The site on this target, a sterol-binding domain protein from Cytophagales, posed a mixed chemical problem: a helix carrying exposed methionine and phenylalanine ran straight into a loop and strand bearing lysines. The antibody Fv had to cover greasy side chains while accommodating positive charges right beside them. Everything said here about structures and binding rests on computational prediction, and none of it was measured.

The target sequence: MTLQELTDNIRSRVANADSLDATAKLVTDQGVVFINAKQSPATVSNDDAPADCEMHVSVNDLEKMGTGDLNPMMAFMTGKLKVKGDMGVAMKLGQVMG

The starting Fv: VH: QVQLQESGPGLVKPSETLSLTCTVSGFSINDDHMHWVRQAPGKGLEWLGVIALFGFTYYNTPFTSRLTISVDTSKNQFSLKLSSVTAADTAVYYCARAEIDILDHWGQGTLVTVSS VL: EIVLTQSPDFQSVTPKEKVTITCRASQSVGDDLHWYQQKPDQSPKLLIKHASTLVSGIPSRFSGSGSGTDFTLTINSLEAEDAATYYCQQSDNLPFTFGQGTKLEIK

Predicted structure:
């Protein structure tokens, strides 16, 4: 999966979600996906900026979580998914993506 | 530069609580998962548990009733308490930092002997 | 829990020979398998991460291969300083587990 494919997937999923009233970014081995969900519809870009929540994860591990091959809580506890900032934002975003 | 250093009593009496502290420098303990691993003399490595970001813990199954891992972010320290120790708990105890899921930095280890 | 079984437990080897150590996992761990070297009275030292990635500063005579359940650490021209115990470790799932270790000594 490429960064652009990941970005397009995220954009489509957050387009139908209620506002999260927060900003989040995914910091991956292929680049950044920045989500501004302080508005509806949320905007998604690849620009790097400060966010309320940072999630550090590889694109490969994101793919595994999306297919069910990696449980998100196990990814967090093993360190494959690192969360900085507001954990509540990360949990809400996980619900939207799920 | 990342450094980890274990400290605590080298001798603990049976049935008492083993208590160790790991002091870290070169990074904030809030940035990475922290682990404890031990090694009995002449034996292999045994993973004890992790304290993840936000204070979540997971303990290896044999230790779930006796082990507590905690963090003091103001001192950049994390600790291990192992209750009701026996001679089988005699080991070198290591603290380690995880970069993602990799134990990439280890302390030098501290021997704890359980003896009356 | 995921059991890692190393082979051999012990090997006496001649300098400059090629040495192969295997690690077999009880279930697939993908590439979440790492190799450590431990010399007497020292803490473990990471050699190989994610099955095959050589850690910066580790001599190129060390290499790792495999995925899933079967993994190999290779030392492609043994030096005297390589006498040590070697461990595999998986990070695919908690608890993290180590193999039982492989001790190499010099003939």
């Amino acid at each position: 999966m490429t960064l652009q494919e990941l970005t397009d997937n995220i954009r489509s999923r957050v387009a139908n979600a209620d506002s999260l009233d927060a900003t989040a970014k995914l910091v991956t081995d292929q680049g950044v996906v920045f989500i501004n969900a302080k508005q509806s519809p949320a905007t998604v870009s690849n620009d790097d900026a400060p966010a309320d929540c940072e999630m550090h994860v590889s694109v490969n591990d994101l793919e595994k979580m999306g297919t069910g091959d990696l449980n998100p809580m196990m990814a967090f506890m093993t360190g494959k998914l690192k969360v900085k900032g507001d954990m509540g934002v990360a949990m809400k975003l996980g619900q939207v993506m799920g | 530069q990342v450094q980890l250093q274990e400290s605590g009593p080298g001798l603990v009496k049976p049935s008492e609580t083993l208590s160790l502290t790991c002091t870290v420098s070169g990074f904030s303990i809030n940035d990475d998962h922290m682990h404890w691993v031990r090694q009995a003399p002449g034996k292999g490595l045994e993973w004890l548990g992790v304290i993840a970001l936000f204070g979540f813990t997971y303990y290896n199954t044999p230790f779930t009733s006796r082990l507590t891992i905690s963090v003091d972010t103001s001192k950049n320290q994390f600790s291990l308490k192992l209750s009701s120790v026996t001679a089988a708990d005699t080991a070198v105890y290591y603290c380690a930092r995880a970069e993602i899921d990799i134990l990439d930095h280890w302390g030098q280890g501290t021997l704890v002997t359980v003896s009356s | 829990e995921i059991v890692l079984t190393q082979s051999p437990d012990f090997q006496s080897v001649t300098p400059k020979e090629k040495v192969t150590i295997t690690c077999r996992a009880s279930q697939s761990v993908g590439d979440d398998l790492h190799w450590y070297q431990q010399k007497p009275d020292q803490s473990p030292k990471l050699l190989i991460k994610h099955a095959s990635t050589l850690v910066s500063g580790i001599p190129s005579r060390f290499s790792g291969s495999g995925s899933g359940t079967d993994f190999t650490l290779t030392i492609n021209s043994l030096e005297a300083e390589d006498a040590a115990t070697y461990y595999c470790q998986q990070s695919d799932n908690l608890p993290f587990t180590f193999g039982q270790g492989t001790k190499l000594e010099i003939k």

Binder residues carry HC or LC for heavy or light chain, unprefixed residues belong to the target, and numbering is sequential along each chain. At the start, CDR-H2 lay against F76 and M77 on the helix, and CDR-L3 covered M74, M77 and T78. HC D101 and LC D32 formed salt bridges with K80 in the loop, and HC D32 paired with K82 on the strand.

The first round evaluated HC I100->G in CDR-H3, and the result was a tighter predicted binder than the starting design. The isoleucine had rested against K80, whereas glycine only grazed T78 and G79, and the neighbouring HC D101 lost its salt bridge to K80. Those losses do not explain a gain; perhaps the branched side chain had crowded the target's loop, or glycine let CDR-H3 relax. This variant became the running best.

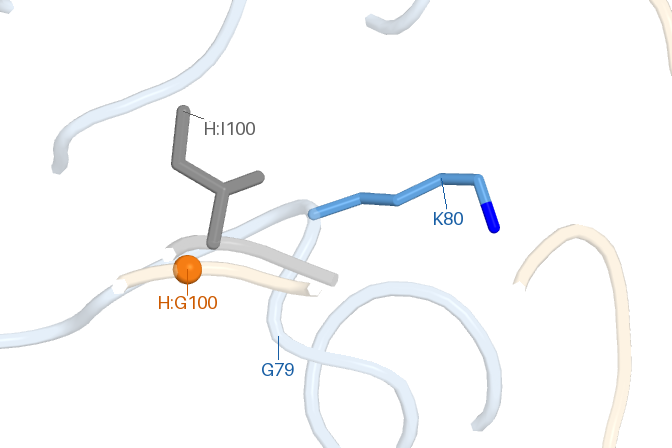
HC I100->G beside G79 and K80, with the old side chain in gray, the new residue in orange and the target residues in blue. Dashes in these pictures mark polar contacts in a single prediction; some don't hold up in repeat predictions, and the text doesn't count them.

When it came to HC F56->R with LC F96->H, predicted binding got much worse. In CDR-H2, the arginine kept M77 but traded F76 for M73, while in CDR-L3 the histidine scarcely reached T78. HC F54 also came away from F76 and V83, and LC S91 lost its backbone hydrogen bond to K80. A new salt bridge from LC D92 to K80 apparently could not repay the loss of hydrophobic cover, and the pair was dropped.

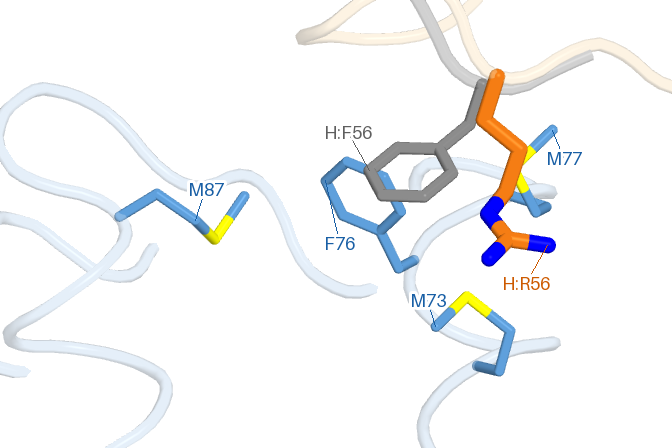
HC F56->R among target residues M73, F76, M77 and M87.

Under LC N93->S, the modelled interface became neither appreciably stronger nor weaker. The asparagine in CDR-L3 had leaned on M74, and the shorter serine just brushed M74 and T78. HC D101 regained its salt bridge to K80 while HC F54 slipped off V83, changes that may have cancelled. The running best was unchanged.

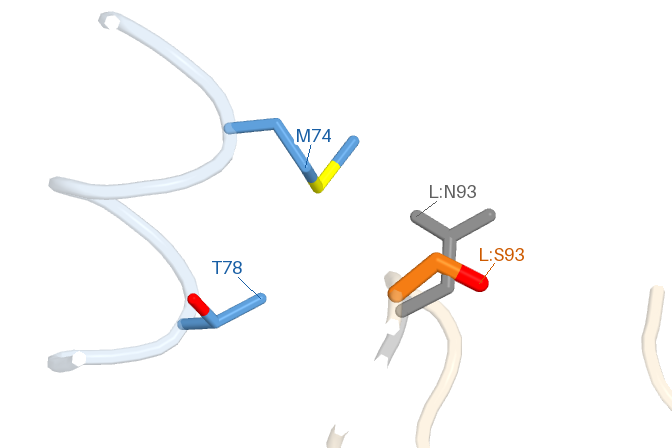
LC N93->S next to M74 and T78.

Versus the running best, the HC V50->W variant was predicted to be by far the weaker binder. Valine had hardly reached M77, and tryptophan both lay against it and hydrogen-bonded to its backbone. New salt bridges formed elsewhere, too, but HC A52 lost F76 and M77, and HC H33 lost its packing against F76. The indole probably propped its neighbours off the helix, and valine was kept.

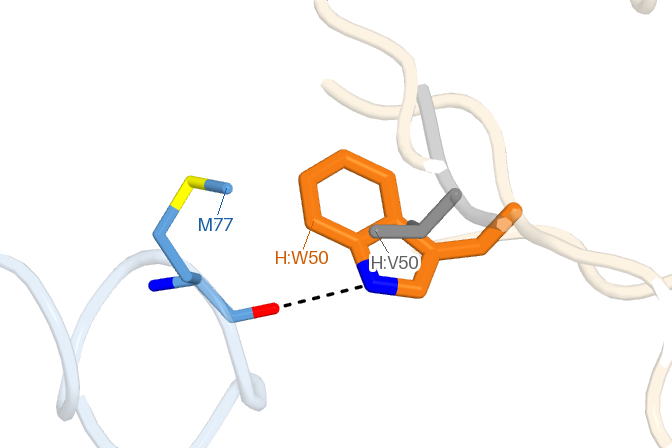
HC V50->W alongside M77.

For the variant with HC G100->H and LC N93->D, predicted affinity declined. The histidine reached over to K82, HC D101 settled against T78, and the new aspartate kept only a glancing contact with M74 and T78. Either renewed bulk in CDR-H3 or a charge beside a methionine could have been responsible. Neither substitution went forward.

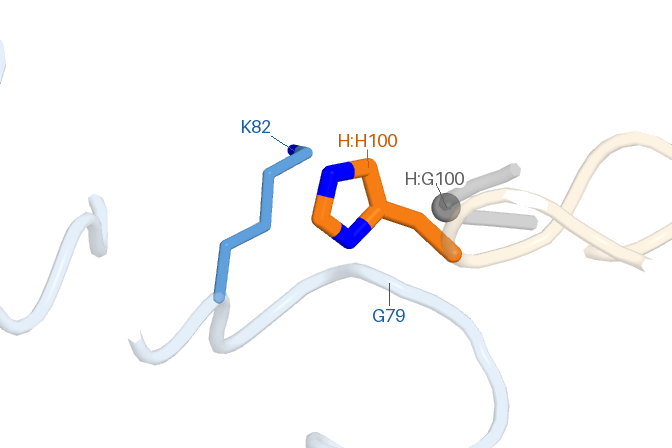
HC G100->H near G79 and K82, with the old binder superposed on the new pose.

When introduced together, HC F56->T and HC G100->K severely impaired predicted binding. The threonine met M73 in place of F76 and M77, the lysine lay against T78, and the whole pose shifted. HC D32 lost its salt bridge to K82, HC H33 its hydrogen bond to the F76 backbone, and HC A52 its contact with M77. Threonine may have offered too little hydrophobic surface, and lysine brought positive charge toward an already basic patch. Both were discarded.

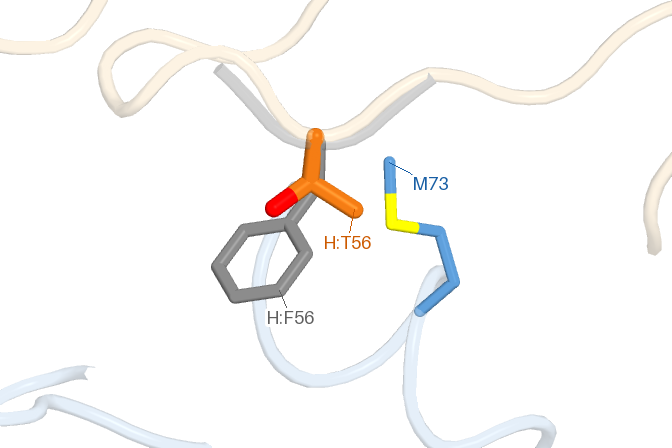
HC F56->T near M73, with the old binder overlaid on the new pose.

The next round evaluated HC Y58->D with LC N93->S, and the result was a tighter predicted binder than the running best. HC position 58, in CDR-H2, only skimmed M77 before and after, and this time the serine stayed against M74. HC L53 gained contact with K82, and HC D101 again bridged to K80. Since the serine alone had been neutral, even with that bridge restored, the gain probably required HC D58, though its contacts do not show why. Both substitutions were carried forward.

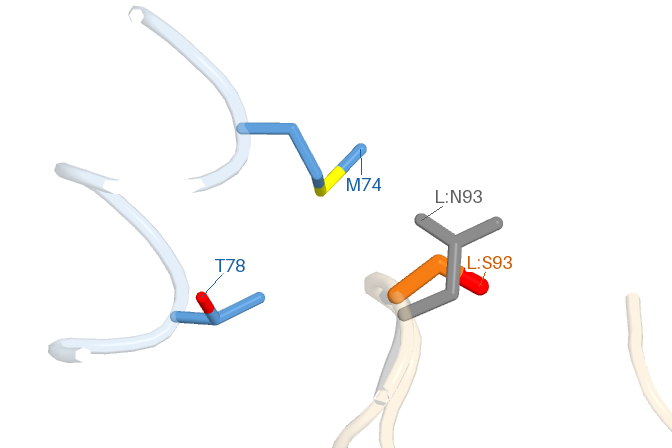
LC N93->S shown with target residues M74 and T78.

As for HC D31->Q with LC D32->E, modelled binding got worse. The glutamine preserved the hydrogen bond to K82, as one would expect of a backbone interaction. In CDR-L1, however, the glutamate lay along K80 without the aspartate's salt bridge, and its carboxylate came close to D61. An extra methylene seems to have exchanged attraction for repulsion, although it was not tested alone. Both aspartates stayed.

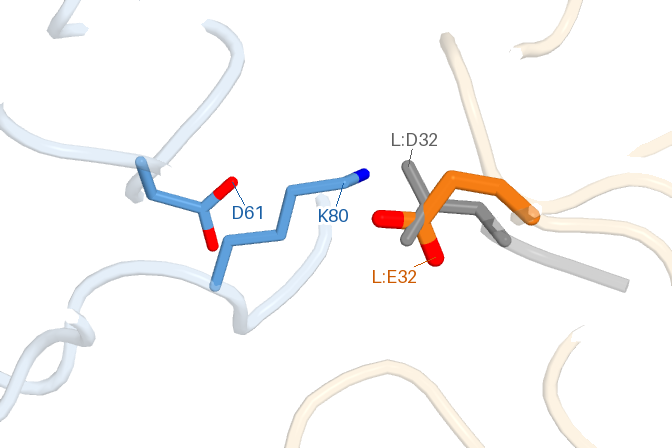
LC D32->E with D61 and K80.

Under HC H33->N and HC L53->T, the predicted interface became stronger. In CDR-H1, histidine had sat against F76 and M77 and hydrogen-bonded to the F76 backbone; asparagine gave up the packing and bonded to the backbone of both. In CDR-H2, threonine relinquished the leucine's contact with K82 and only grazed F76 and V83. A small amide is well suited to backbone groups exposed near a helix end, which is a plausible explanation, but the two effects were not separated. The pair joined the running best.

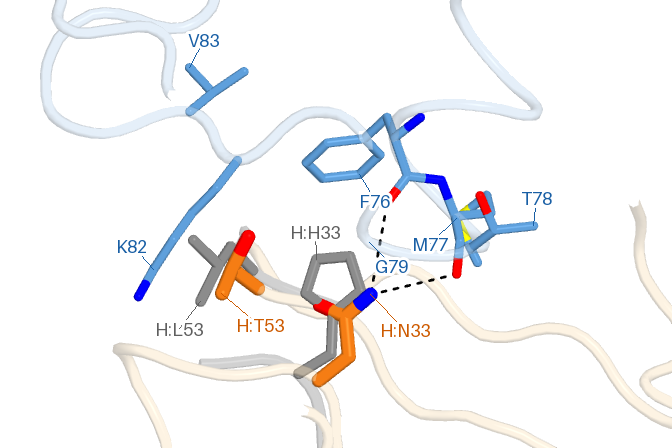
HC H33->N and HC L53->T facing F76, M77, K82 and V83.

Against this new running best, the variant with HC A52->Y and LC F96->L was computed to be much the weaker binder. No reliable binding pose emerged, so there were no new contacts to interpret. The alanine had fitted closely against F76 and M77, where a tyrosine might well lack room, and the phenylalanine had covered T78. The pair was set aside.

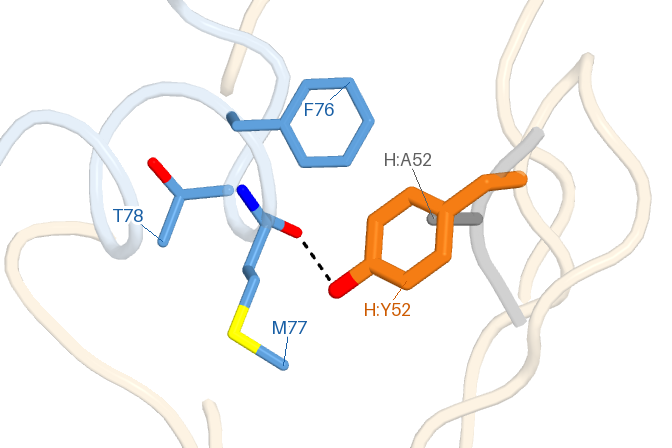
HC A52->Y drawn with F76, M77 and T78.

For the LC S91->T variant, predicted affinity held roughly steady. This CDR-L3 residue hydrogen-bonded to K80 through its backbone, and threonine did the same, so the added methyl group apparently mattered little. Serine remained in the running best.

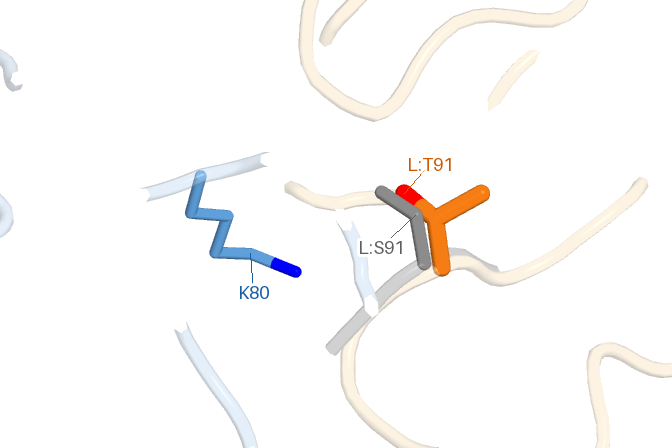
LC S91->T beside K80.

Introduced as a pair, HC D32->Y and HC F56->I had no clear effect on predicted binding. The tyrosine gave up the K82 salt bridge and found no lasting contact, while isoleucine covered F76 and M77 as phenylalanine had. Set beside the earlier arginine and threonine, this suggested that HC position 56 needed hydrophobic character more than an aromatic ring. The running best stood.

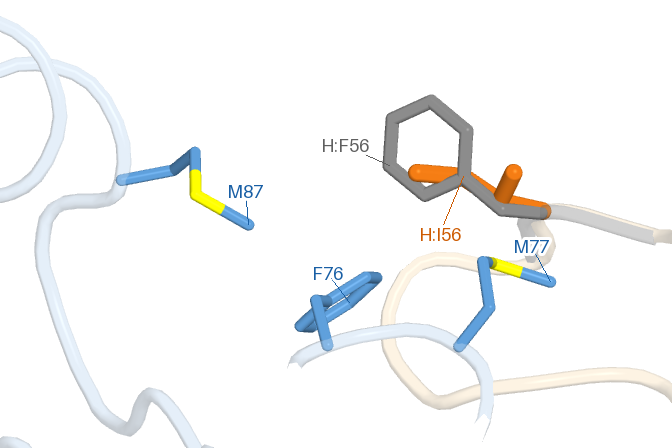
HC F56->I with F76, M77 and M87.

Next to be evaluated were HC D32->L and HC N33->F, which gave a far looser predicted binder than the running best. Leucine kept only a faint contact with K82, and phenylalanine pressed against F76, M77 and G79 in place of the asparagine's hydrogen bonds. Because the K82 salt bridge had just been lost without evident cost, the likelier culprit was the large ring, covering backbone groups that it could not satisfy. Neither was kept.

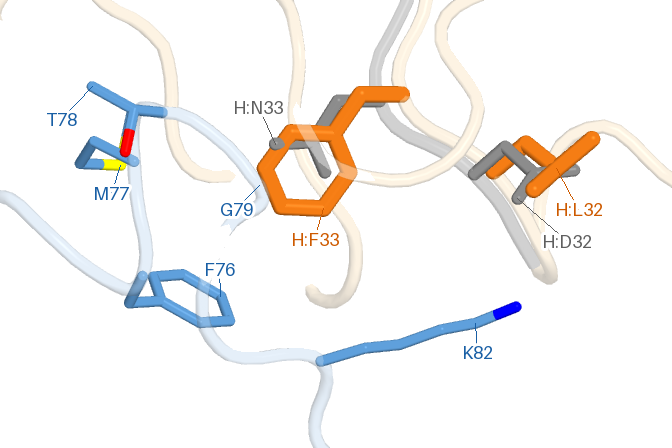
HC N33->F and HC D32->L opposite F76, M77, G79 and K82.

When it came to LC D92->Y with LC L94->V, predicted binding stayed about where it was. Tyrosine exchanged a backbone hydrogen bond to K80 for light contacts with D69, M74, T78 and K80. Valine held M74 and M77 but fell short of T78, and HC F54 lost F76. The contacts do not reveal why these losses cost so little, and the pair was not adopted.

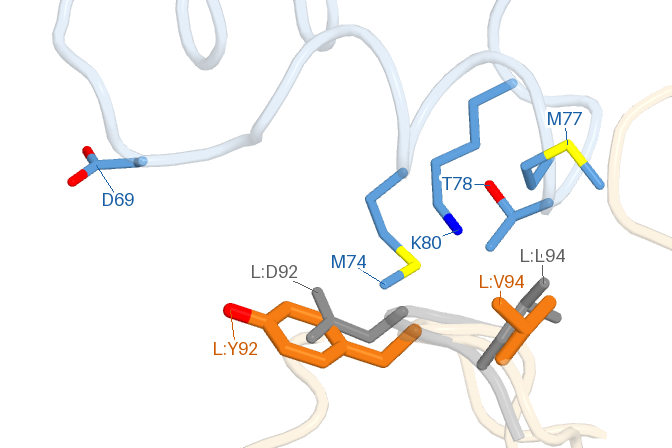
LC L94->V and LC D92->Y with D69, M74, M77, T78 and K80.

Under HC D32->W, the computed interface grew neither noticeably stronger nor weaker. Tryptophan merely brushed K82, showing more directly that this salt bridge was dispensable in the model. HC N33 also lost its hydrogen bonds to F76 and M77, so the asparagine's small size may have mattered as much as its bonding. The aspartate was retained.

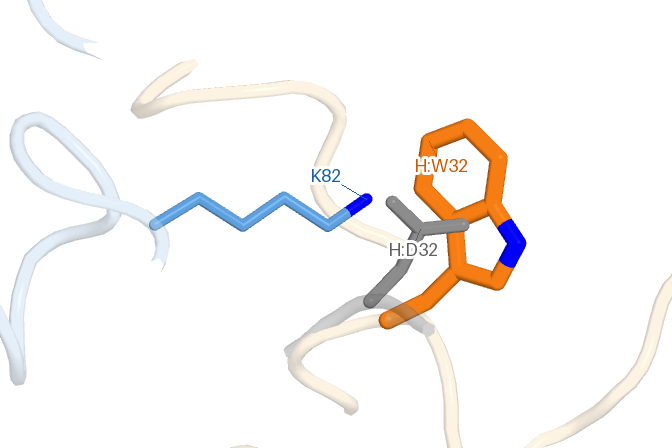
HC D32->W next to K82.

Compared with the running best, the variant carrying LC D92->H and LC F96->Q was predicted to be the weaker binder. Histidine lost the backbone hydrogen bond to K80 and just skimmed M74 and T78, while glutamine made little of the phenylalanine's contact with T78. That hydrogen bond had gone without penalty in the LC Y92 variant, which pointed tentatively to the missing ring. Both substitutions were dropped.

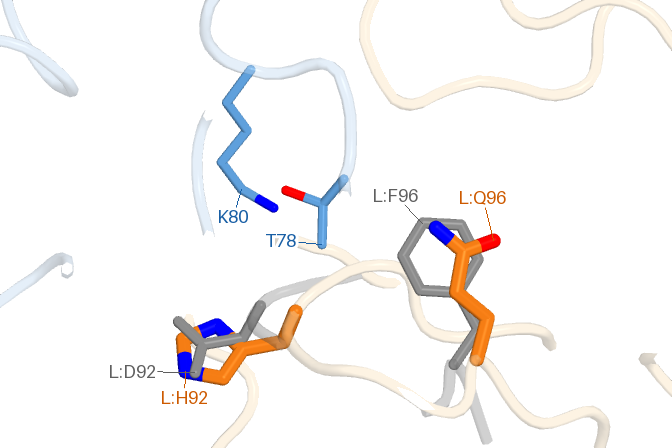
LC D92->H and LC F96->Q near T78 and K80.

For HC I102->T, the expected affinity was essentially unchanged. Neither side chain made a persistent contact with the target, which probably explains why this CDR-H3 position was indifferent to added polarity. The running best kept its isoleucine.

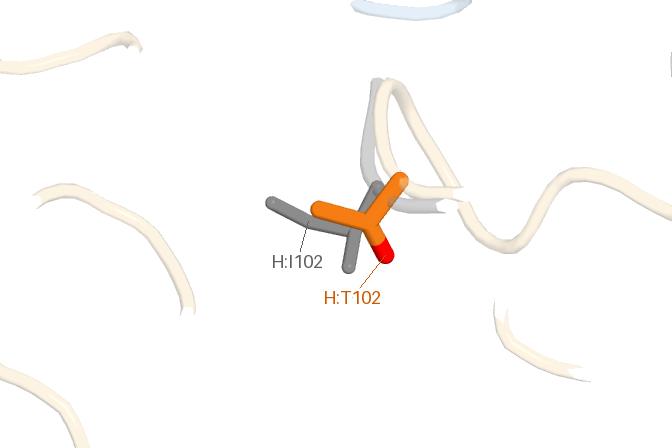
HC I102->T, with no target residue close enough to be drawn.

When introduced into the running best, HC A52->I and LC S91->D impaired predicted binding. Locally, isoleucine still met F76 and M77, and aspartate added a salt bridge to K80 while keeping the backbone hydrogen bond. LC D31 also paired with K64. However, HC N33 lost its hydrogen bonds to the helix. That loss had been tolerated with HC W32, so crowding by the isoleucine or the cost of burying another carboxylate may have contributed. The pair was not carried forward.

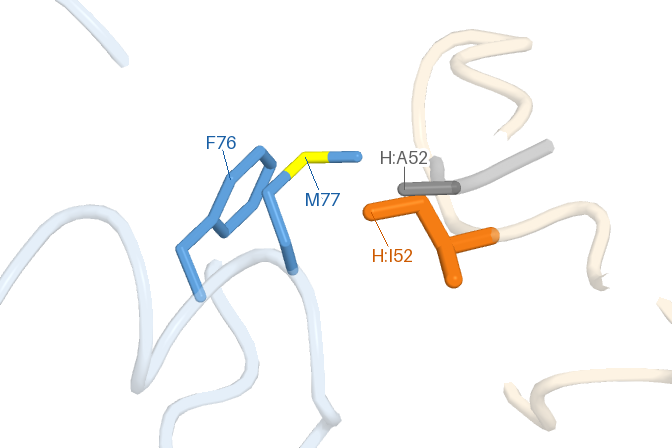
HC A52->I against F76 and M77.

The best design overall was therefore the one from the ninth round, carrying HC H33->N, HC L53->T, HC Y58->D, HC I100->G and LC N93->S. It was predicted to bind far better than the start, with a confidently modelled interface.

Its sequence: VH: QVQLQESGPGLVKPSETLSLTCTVSGFSINDDNMHWVRQAPGKGLEWLGVIATFGFTDYNTPFTSRLTISVDTSKNQFSLKLSSVTAADTAVYYCARAEGDILDHWGQGTLVTVSS VL: EIVLTQSPDFQSVTPKEKVTITCRASQSVGDDLHWYQQKPDQSPKLLIKHASTLVSGIPSRFSGSGSGTDFTLTINSLEAEDAATYYCQQSDSLPFTFGQGTKLEIK

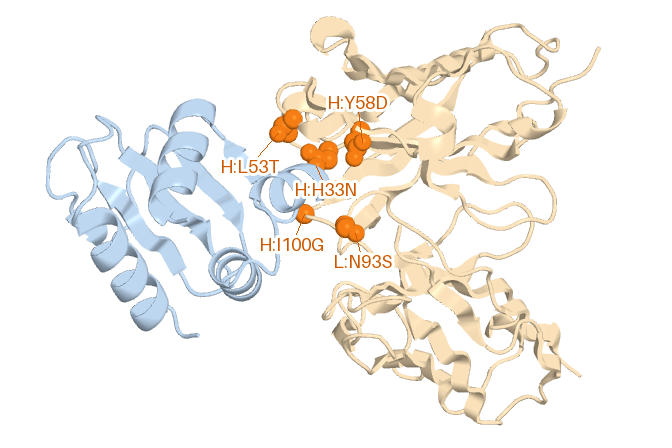
The whole final complex, with the target in pale blue, the binder in pale orange and the side chains that differ from the start as orange spheres.

Taken together, the predictions favored close hydrophobic cover of the helix. HC A52, HC F54 and HC F56 enclosed the patch around F76 and M77, LC S93 and LC L94 covered M74, and LC F96 lay against T78. Isoleucine at HC 56 and valine at LC 94 were tolerated, whereas every variant with a polar residue at HC 56 or without LC F96 fared worse, always alongside a second substitution. Closest to the helix and the following loop, the models preferred modest side chains: asparagine at HC 33, valine at HC 50, alanine at HC 52 and glycine at HC 100. Aspartate also appeared favorable at HC 58, for reasons the contacts left open.

At the lysines, the favored design held K80 with LC D32, HC D101 and the CDR-L3 backbone, and aspartate seemed a better length than glutamate at LC 32. The salt bridge to K82 was optional. What the predictions argued against was adding bulk at the close-fitting positions or stripping hydrophobic cover from the helix, and extra salt bridges rescued neither.